Researcher: The target is a toxin from Mesorhizobium, and the binder is a 91-residue miniprotein.

Target sequence: MKRALRLRPAARKDIREIWDYTSRTWSRAKANEYVRMLTGSLNVVDVNPGLARPAGIGEAGLRKFVAGSHVLYFHIEPESIDVVRILHGSMDPKLHL

Starting binder: MKVATVTATTESGETIKVKVYIIDLGEPDDPLLEFNNGYSSELYSAEELGLDDDSEDYVEVDLYNDNDEVVLKIRISKEDLKKIVELAKKQ

Predicted starting complex, target first:
């Protein structure tokens, strides 16, 4: 991954909560695999920023990318990807951004 | 995310190779770590593993099957893990 990955505190909490939920619901192995897929999707965006769509809400310029059952919300900067939140697809993003 | 390989020792004294997934969440000195040899560990922070605590030379990690049963207990050198974390910062 060329850009540095930076997660805001809320996004780090989101990852922990996703891991906890997935682990309780399925298994630790499934939780690890799912978190790897979520963070790995940011490598996909780093290679091809055009895959990230405008979020249409929140901070100006905020982008989004759907990965599994979650939506990653982030900014793409020349040297970093700044992850703002990781929200379940069923959530109303206006209430959480 | 980076992937490395580390040597681990089982309770029986057998030496095995284990993958280490290193997830940098914006704190490169305290990444998340997962150990995997086909069976997965929990997701640890470097702080949770006590990598800065010199009172022990090793961390002990449980590897689980898909039914959340511990199938293997391994020990991994803190020195080796510190090197892997440092190398992951540099690419």
């Amino acid at each position: 991954m060329k850009r540095a990955l930076r997660l805001r505190p809320a996004a780090r909490k989101d990852i922990r909560e996703i891991w906890d939920y997935t682990s309780r619901t399925w298994s630790r192995a499934k939780a690890n695999e799912y978190v790897r897929m979520l963070t790995g999707s940011l490598n996909v965006v780093d290679v091809n920023p055009g895959l990230a769509r405008p979020a249409g809400i929140g901070e100006a310029g905020l982008r989004k990318f759907v990965a599994g059952s979650h939506v990653l919300y982030f900014h793409i900067e020349p040297e970093s990807i700044d992850v703002v939140r990781i929200l379940h697809g069923s959530m109303d993003p206006k209430l959480h951004l | 995310m980076k992937v490395a390989t580390v040597t681990a020792t089982t309770e029986s004294g057998e030496t095995i190779k284990v993958k280490v997934y290193i997830i940098d969440l914006g704190e490169p000195d305290d990444p998340l770590l997962e150990f995997n040899n086909g069976y997965s560990s929990e997701l640890y922070s470097a702080e949770e593993l006590g990598l800065d605590d010199d009172s022990e030379d090793y961390v002990e990690v449980d590897l689980y099957n898909d039914n959340d049963e511990v199938v293997l207990k391994i020990r991994i050198s803190k020195e080796d893990l510190k090197k892997i974390v440092e190398l992951a910062k540099k690419q």

What is the site like?

Modeller: It is mostly helical and rich in arginine, including R12, R16, R28 and R36, with W19 and N32 among them and a strand carrying L7 alongside. All structures and outcomes here are computed, by comparing predicted interfaces, and none is measured. Each mutant is judged against the template, meaning the best design so far.

Researcher: What does E27→I, in a binder loop, do?

Modeller: It ranks better and becomes the template. E27 formed a salt bridge with the target's R12, whereas isoleucine makes no lasting contact. Binder L25 also lets go of L7 and R12, but D24 now lies against L7 and pairs with R12, and L32 rests on R12 too. The gain plausibly comes from this rearrangement.

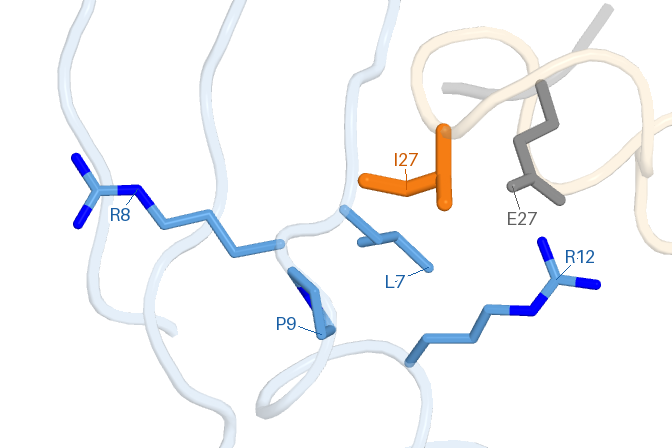
E27→I near target L7, R8, P9 and R12, with the old side chain gray, the new one orange and target residues blue. Throughout, dashed lines are the polar contacts of just the one model drawn; the description keeps to bonds found in a majority of the models.

Researcher: And E34→R/D68→E, in the binder's third strand and a loop?

Modeller: That mutant ranks far worse, with no reliable placement on the target. E34 hydrogen-bonded to the target's N32 and paired with R36, while D68 engaged S27 and R28. An arginine facing R36 could be repelled, though this pair alone cannot separate the two substitutions.

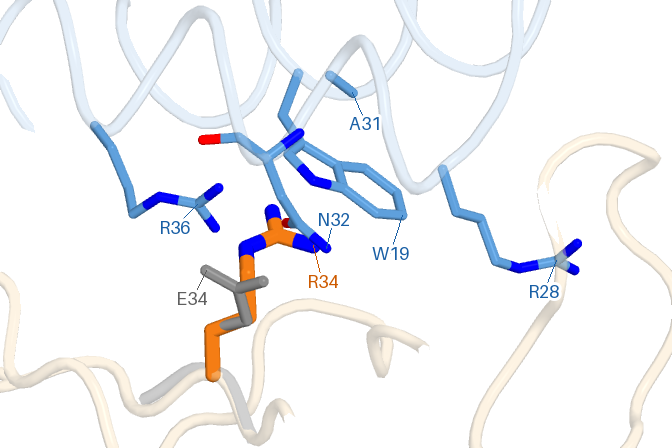
E34→R laid onto the template's pose, with target W19, R28, N32 and R36.

Researcher: What about the loop neighbours, S41→Q/E42→V?

Modeller: Together they rank far worse, and the docking becomes uncertain. The backbone of S41 hydrogen-bonded to the target's N32, and E42 lay against W19 while pairing with R28. Valine cannot supply that charge, and glutamine might disturb the loop, so either could be responsible.

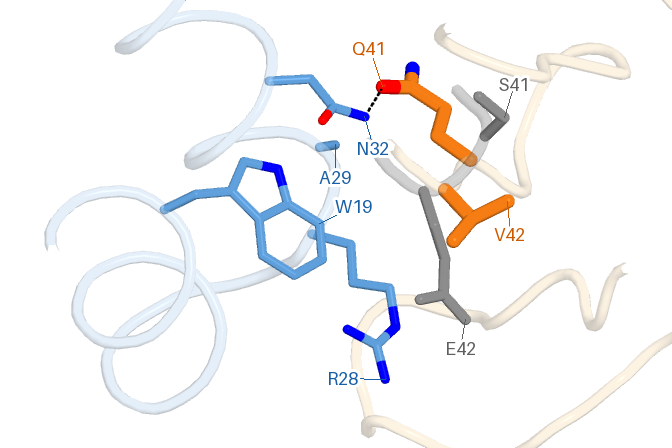
S41→Q/E42→V with target W19, R28, A29 and N32.

Researcher: How does G26→E/E48→I fare, both in loops?

Modeller: Far worse than the template, and without a dependable pose. G26 only grazed the target's R6, while E48 made a salt bridge with R16. Isoleucine gives up that pairing, and replacing glycine may restrict the backbone shapes its loop can adopt.

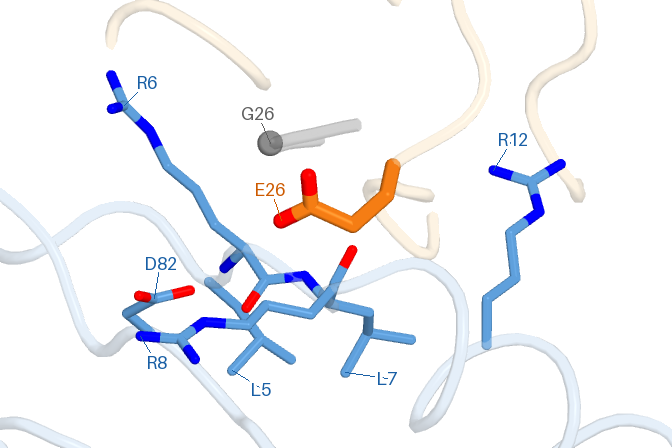
G26→E laid onto the template's pose, near target R6, L7, R8 and R12.

Researcher: What happens with Y64→E, in the fourth strand?

Modeller: It ranks far worse, and no clear binding mode emerges. The tyrosine lay against the target's R28. Glutamate might seem a natural partner for arginine, but binder E42 and D68 already offer negative charge there. I infer that the ring's broad surface is more useful than another acid.

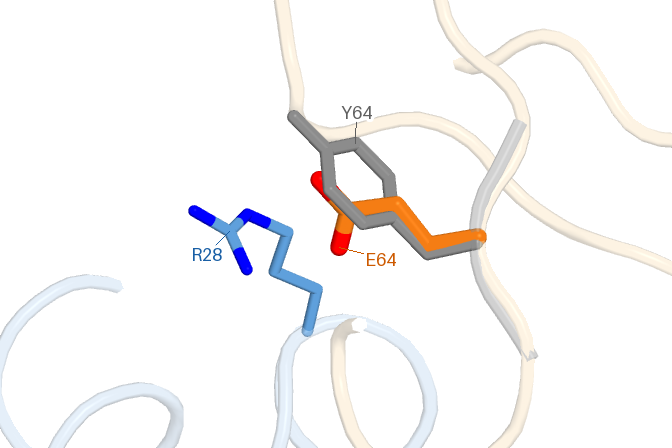
Y64→E laid onto the template's pose beside target R28.

Researcher: And D68→E by itself?

Modeller: This one ranks better and is carried forward. Like the aspartate, glutamate touches the target's S27, hydrogen-bonds to the backbone of R28 and pairs with its side chain. The extra methylene may let it reach the same partners more comfortably. The result also points to E34→R as the likely trouble in the earlier pair.

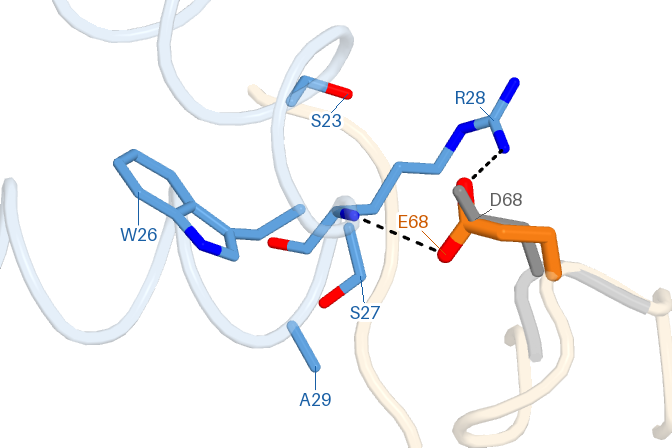
D68→E with target S27, R28 and A29.

Researcher: What comes of L32→V/E68→T?

Modeller: The mutant ranks far worse and cannot be placed with confidence. Binder L32, in the third strand, rested on the target's R12, and E68 held S27 and R28. Both replacements are shorter and branch near the backbone, and threonine is uncharged, so both contact points may suffer.

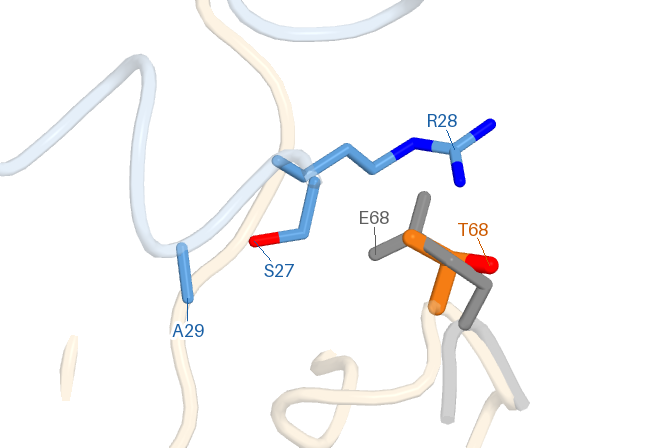
E68→T laid onto the template's pose, with target S27, R28 and A29.

Researcher: How about L33→F, also in the third strand?

Modeller: It ranks far worse. Neither leucine nor phenylalanine keeps a contact with the target, yet binder D24 loses its salt bridge to R12. The bulkier ring may shift the binder's own packing and so act indirectly.

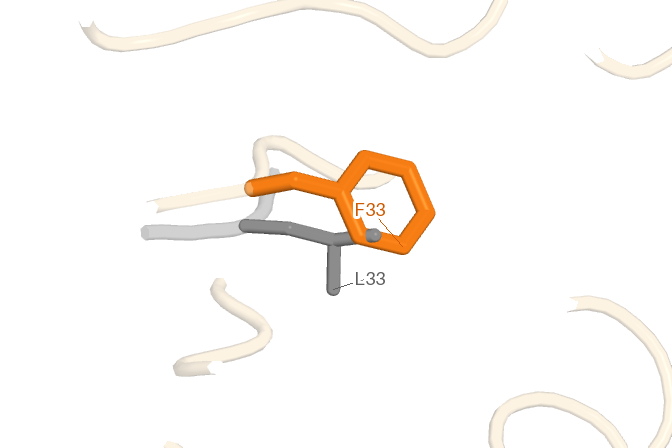
L33→F, with no target residue close enough to draw.

Researcher: What does Y64→E do now that the template carries E68?

Modeller: Again it ranks far worse, with the pose left unresolved. The ring against the target's R28 is gone, and the longer acid at binder position 68 does not appear to compensate.

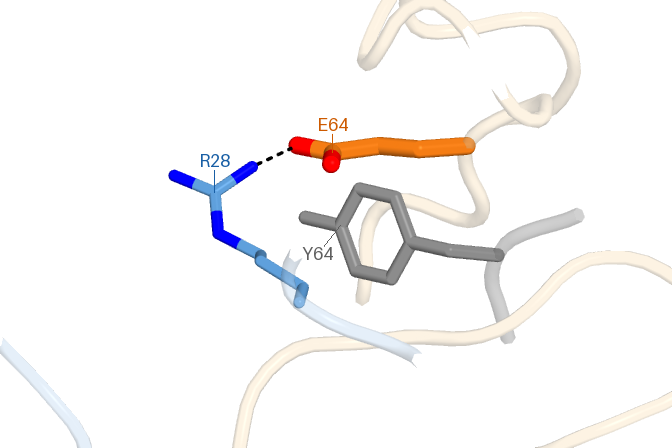
Y64→E beside target R28.

Researcher: And E60→D, in the fourth strand?

Modeller: Far worse is how it ranks, although the charge is unchanged. Neither residue steadily touches the target, but binder E42 loses its salt bridge with R28. The contacts do not explain how shortening this side chain has that effect.

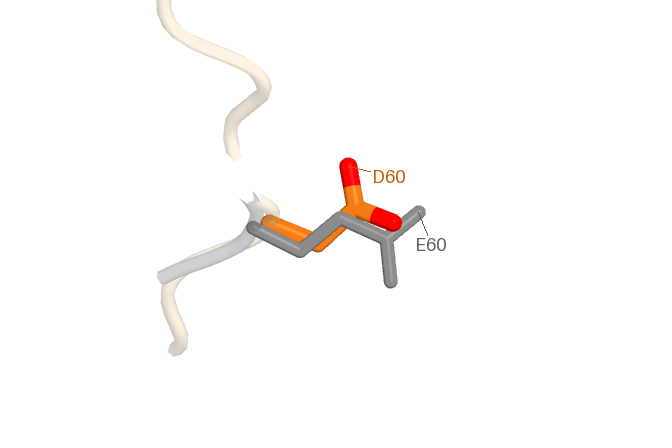
E60→D with the old binder laid onto the new pose and no target residue close enough to draw.

Researcher: What about Y64→N?

Modeller: Asparagine ranks far worse and yields no trustworthy complex. It adds no charge, so crowding of acids around the target's R28 cannot explain every loss here. What it shares with glutamate is the lack of a ring, which suggests that R28 benefits from a large, flat neighbour.

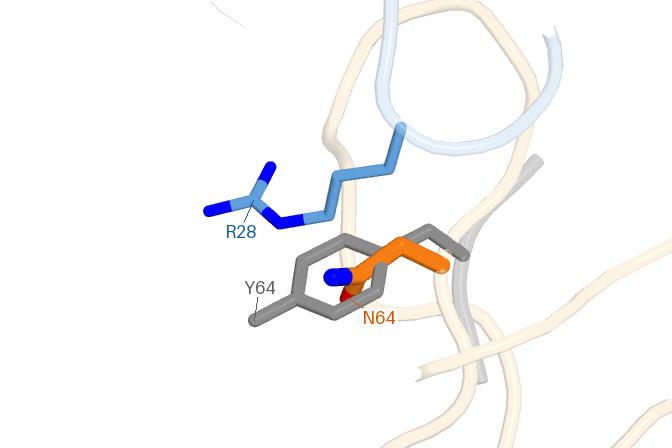
Y64→N laid onto the template's pose beside target R28.

Researcher: How does M1→H/P31→W turn out, at the binder's N-terminus and in a loop?

Modeller: The pair ranks far worse, leaving the binder's position in doubt. Its M1 lay along the target's R36, and P31 just brushed R12. Histidine is more polar and less pliable than methionine, while tryptophan adds bulk and removes proline's backbone constraint. Their effects cannot be told apart.

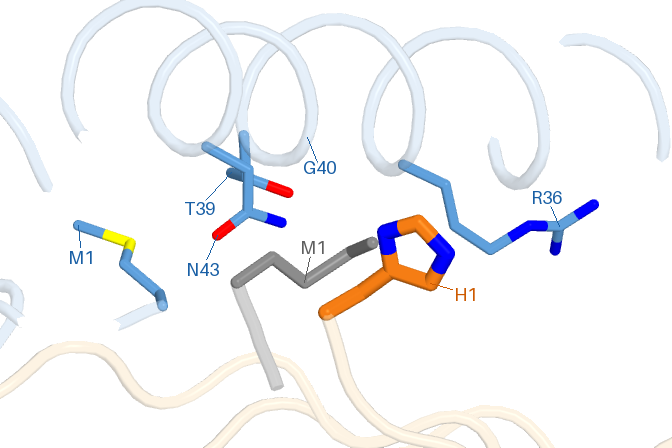
M1→H in the binder, near target R36, T39, G40 and N43.

Researcher: And E34→M/Y44→M, in the third strand and a loop?

Modeller: That ranks better and becomes the template. M34 gives up the hydrogen bond to the target's N32 and the salt bridge to R36, and instead nestles against N32, V35 and R36. Y44 only skimmed R16, M44 has no lasting contact, and binder L43 loses a backbone hydrogen bond to R16. Methionine plausibly suits V35 and the hydrocarbon stem of R36, but neither substitution is seen alone, so the credit belongs to the pair.

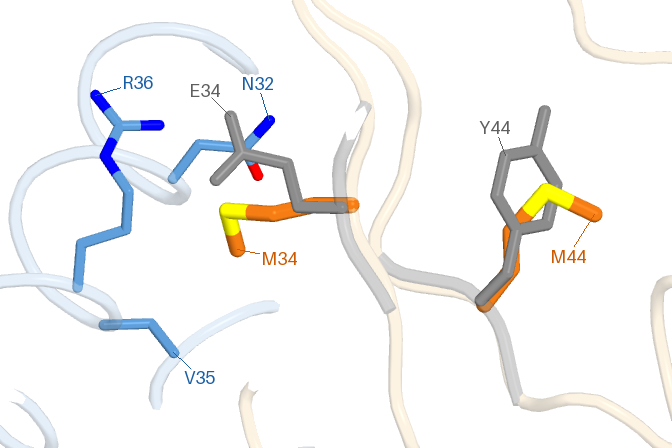
E34→M/Y44→M with target N32, V35 and R36.

Researcher: What does the loop substitution E47→S do?

Modeller: It ranks far worse, and the prediction settles on no convincing pose. E47 had no steady partner on the target, so direct contacts offer no explanation. Its charge may help near an arginine-rich surface, or it may support the loop bearing E48.

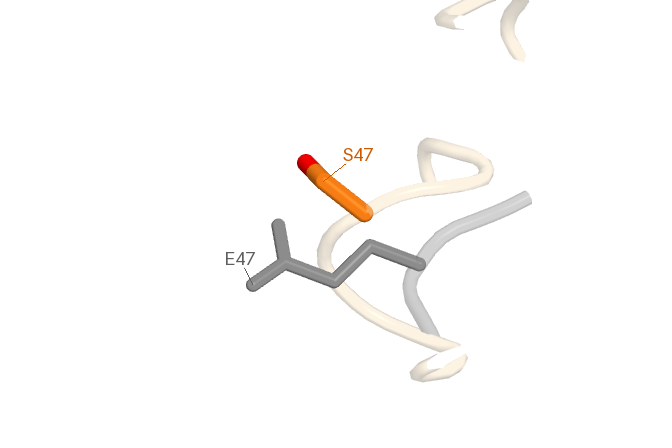
E47→S, with no target residue close enough to draw.

Researcher: How about M1→A/E48→R?

Modeller: This mutant ranks far worse, with unreliable docking. In the template, binder M1 lies against the target's R36 and T39, with its backbone hydrogen-bonded to N43, and E48 pairs with R16. Alanine removes most of that side-chain surface, and arginine puts like charge near R16. Either could account for the drop.

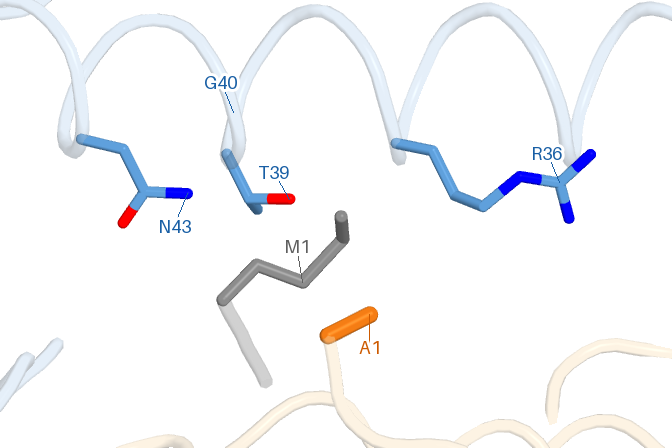
M1→A near target R36, T39, G40 and N43.

Researcher: And M34→E/Y64→E?

Modeller: They rank far worse, and no firm pose is found. The mutant gives up methionine's fit against the target's N32, V35 and R36, along with the ring on R28. Since Y64→E alone already ranks far worse in earlier templates, this says little about position 34.

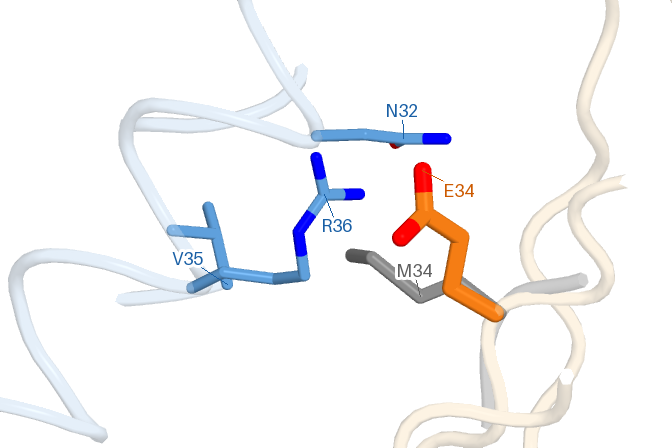
M34→E laid onto the template's pose, with target N32, V35 and R36.

Researcher: Which design comes out best overall?

Modeller: The one carrying E27→I/E34→M/Y44→M/D68→E. It ranks far better than the start and has a confident predicted interface, though whether it really binds is unknown.

Final sequence: MKVATVTATTESGETIKVKVYIIDLGIPDDPLLMFNNGYSSELMSAEELGLDDDSEDYVEVDLYNDNEEVVLKIRISKEDLKKIVELAKKQ

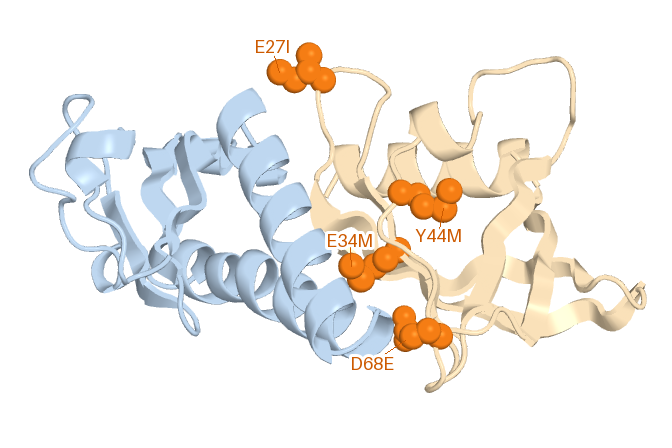
The final complex, with the target pale blue, the binder pale orange and side chains that differ from the start as orange spheres.

Researcher: So what does this target want from a binder?

Modeller: The predictions favor acids for its arginines, backed by nonpolar surface. Binder D24 and D30 pair with the target's R12, with L32 alongside, and E48 pairs with R16. The target's R28 is surrounded by E42, E68 and Y64, with glutamate preferred over aspartate at 68 and the ring preferred over the smaller polar residues at 64. Binder E42 and L43 cover W19.

Around the target's V35, R36 and T39, the favored design uses hydrophobic and aromatic side chains, namely M1, Y21, I23 and M34. Not every salt bridge needs keeping, since the better designs give up those from E27 and E34.

The predictions argue against removing the ring at 64 and, less directly, against facing the target's arginines with positive residues or dropping the acids at 42, 48 and 68. They also call for care at binder L33, E47 and E60, where substitutions rank far worse even though these residues make no steady contact with the target.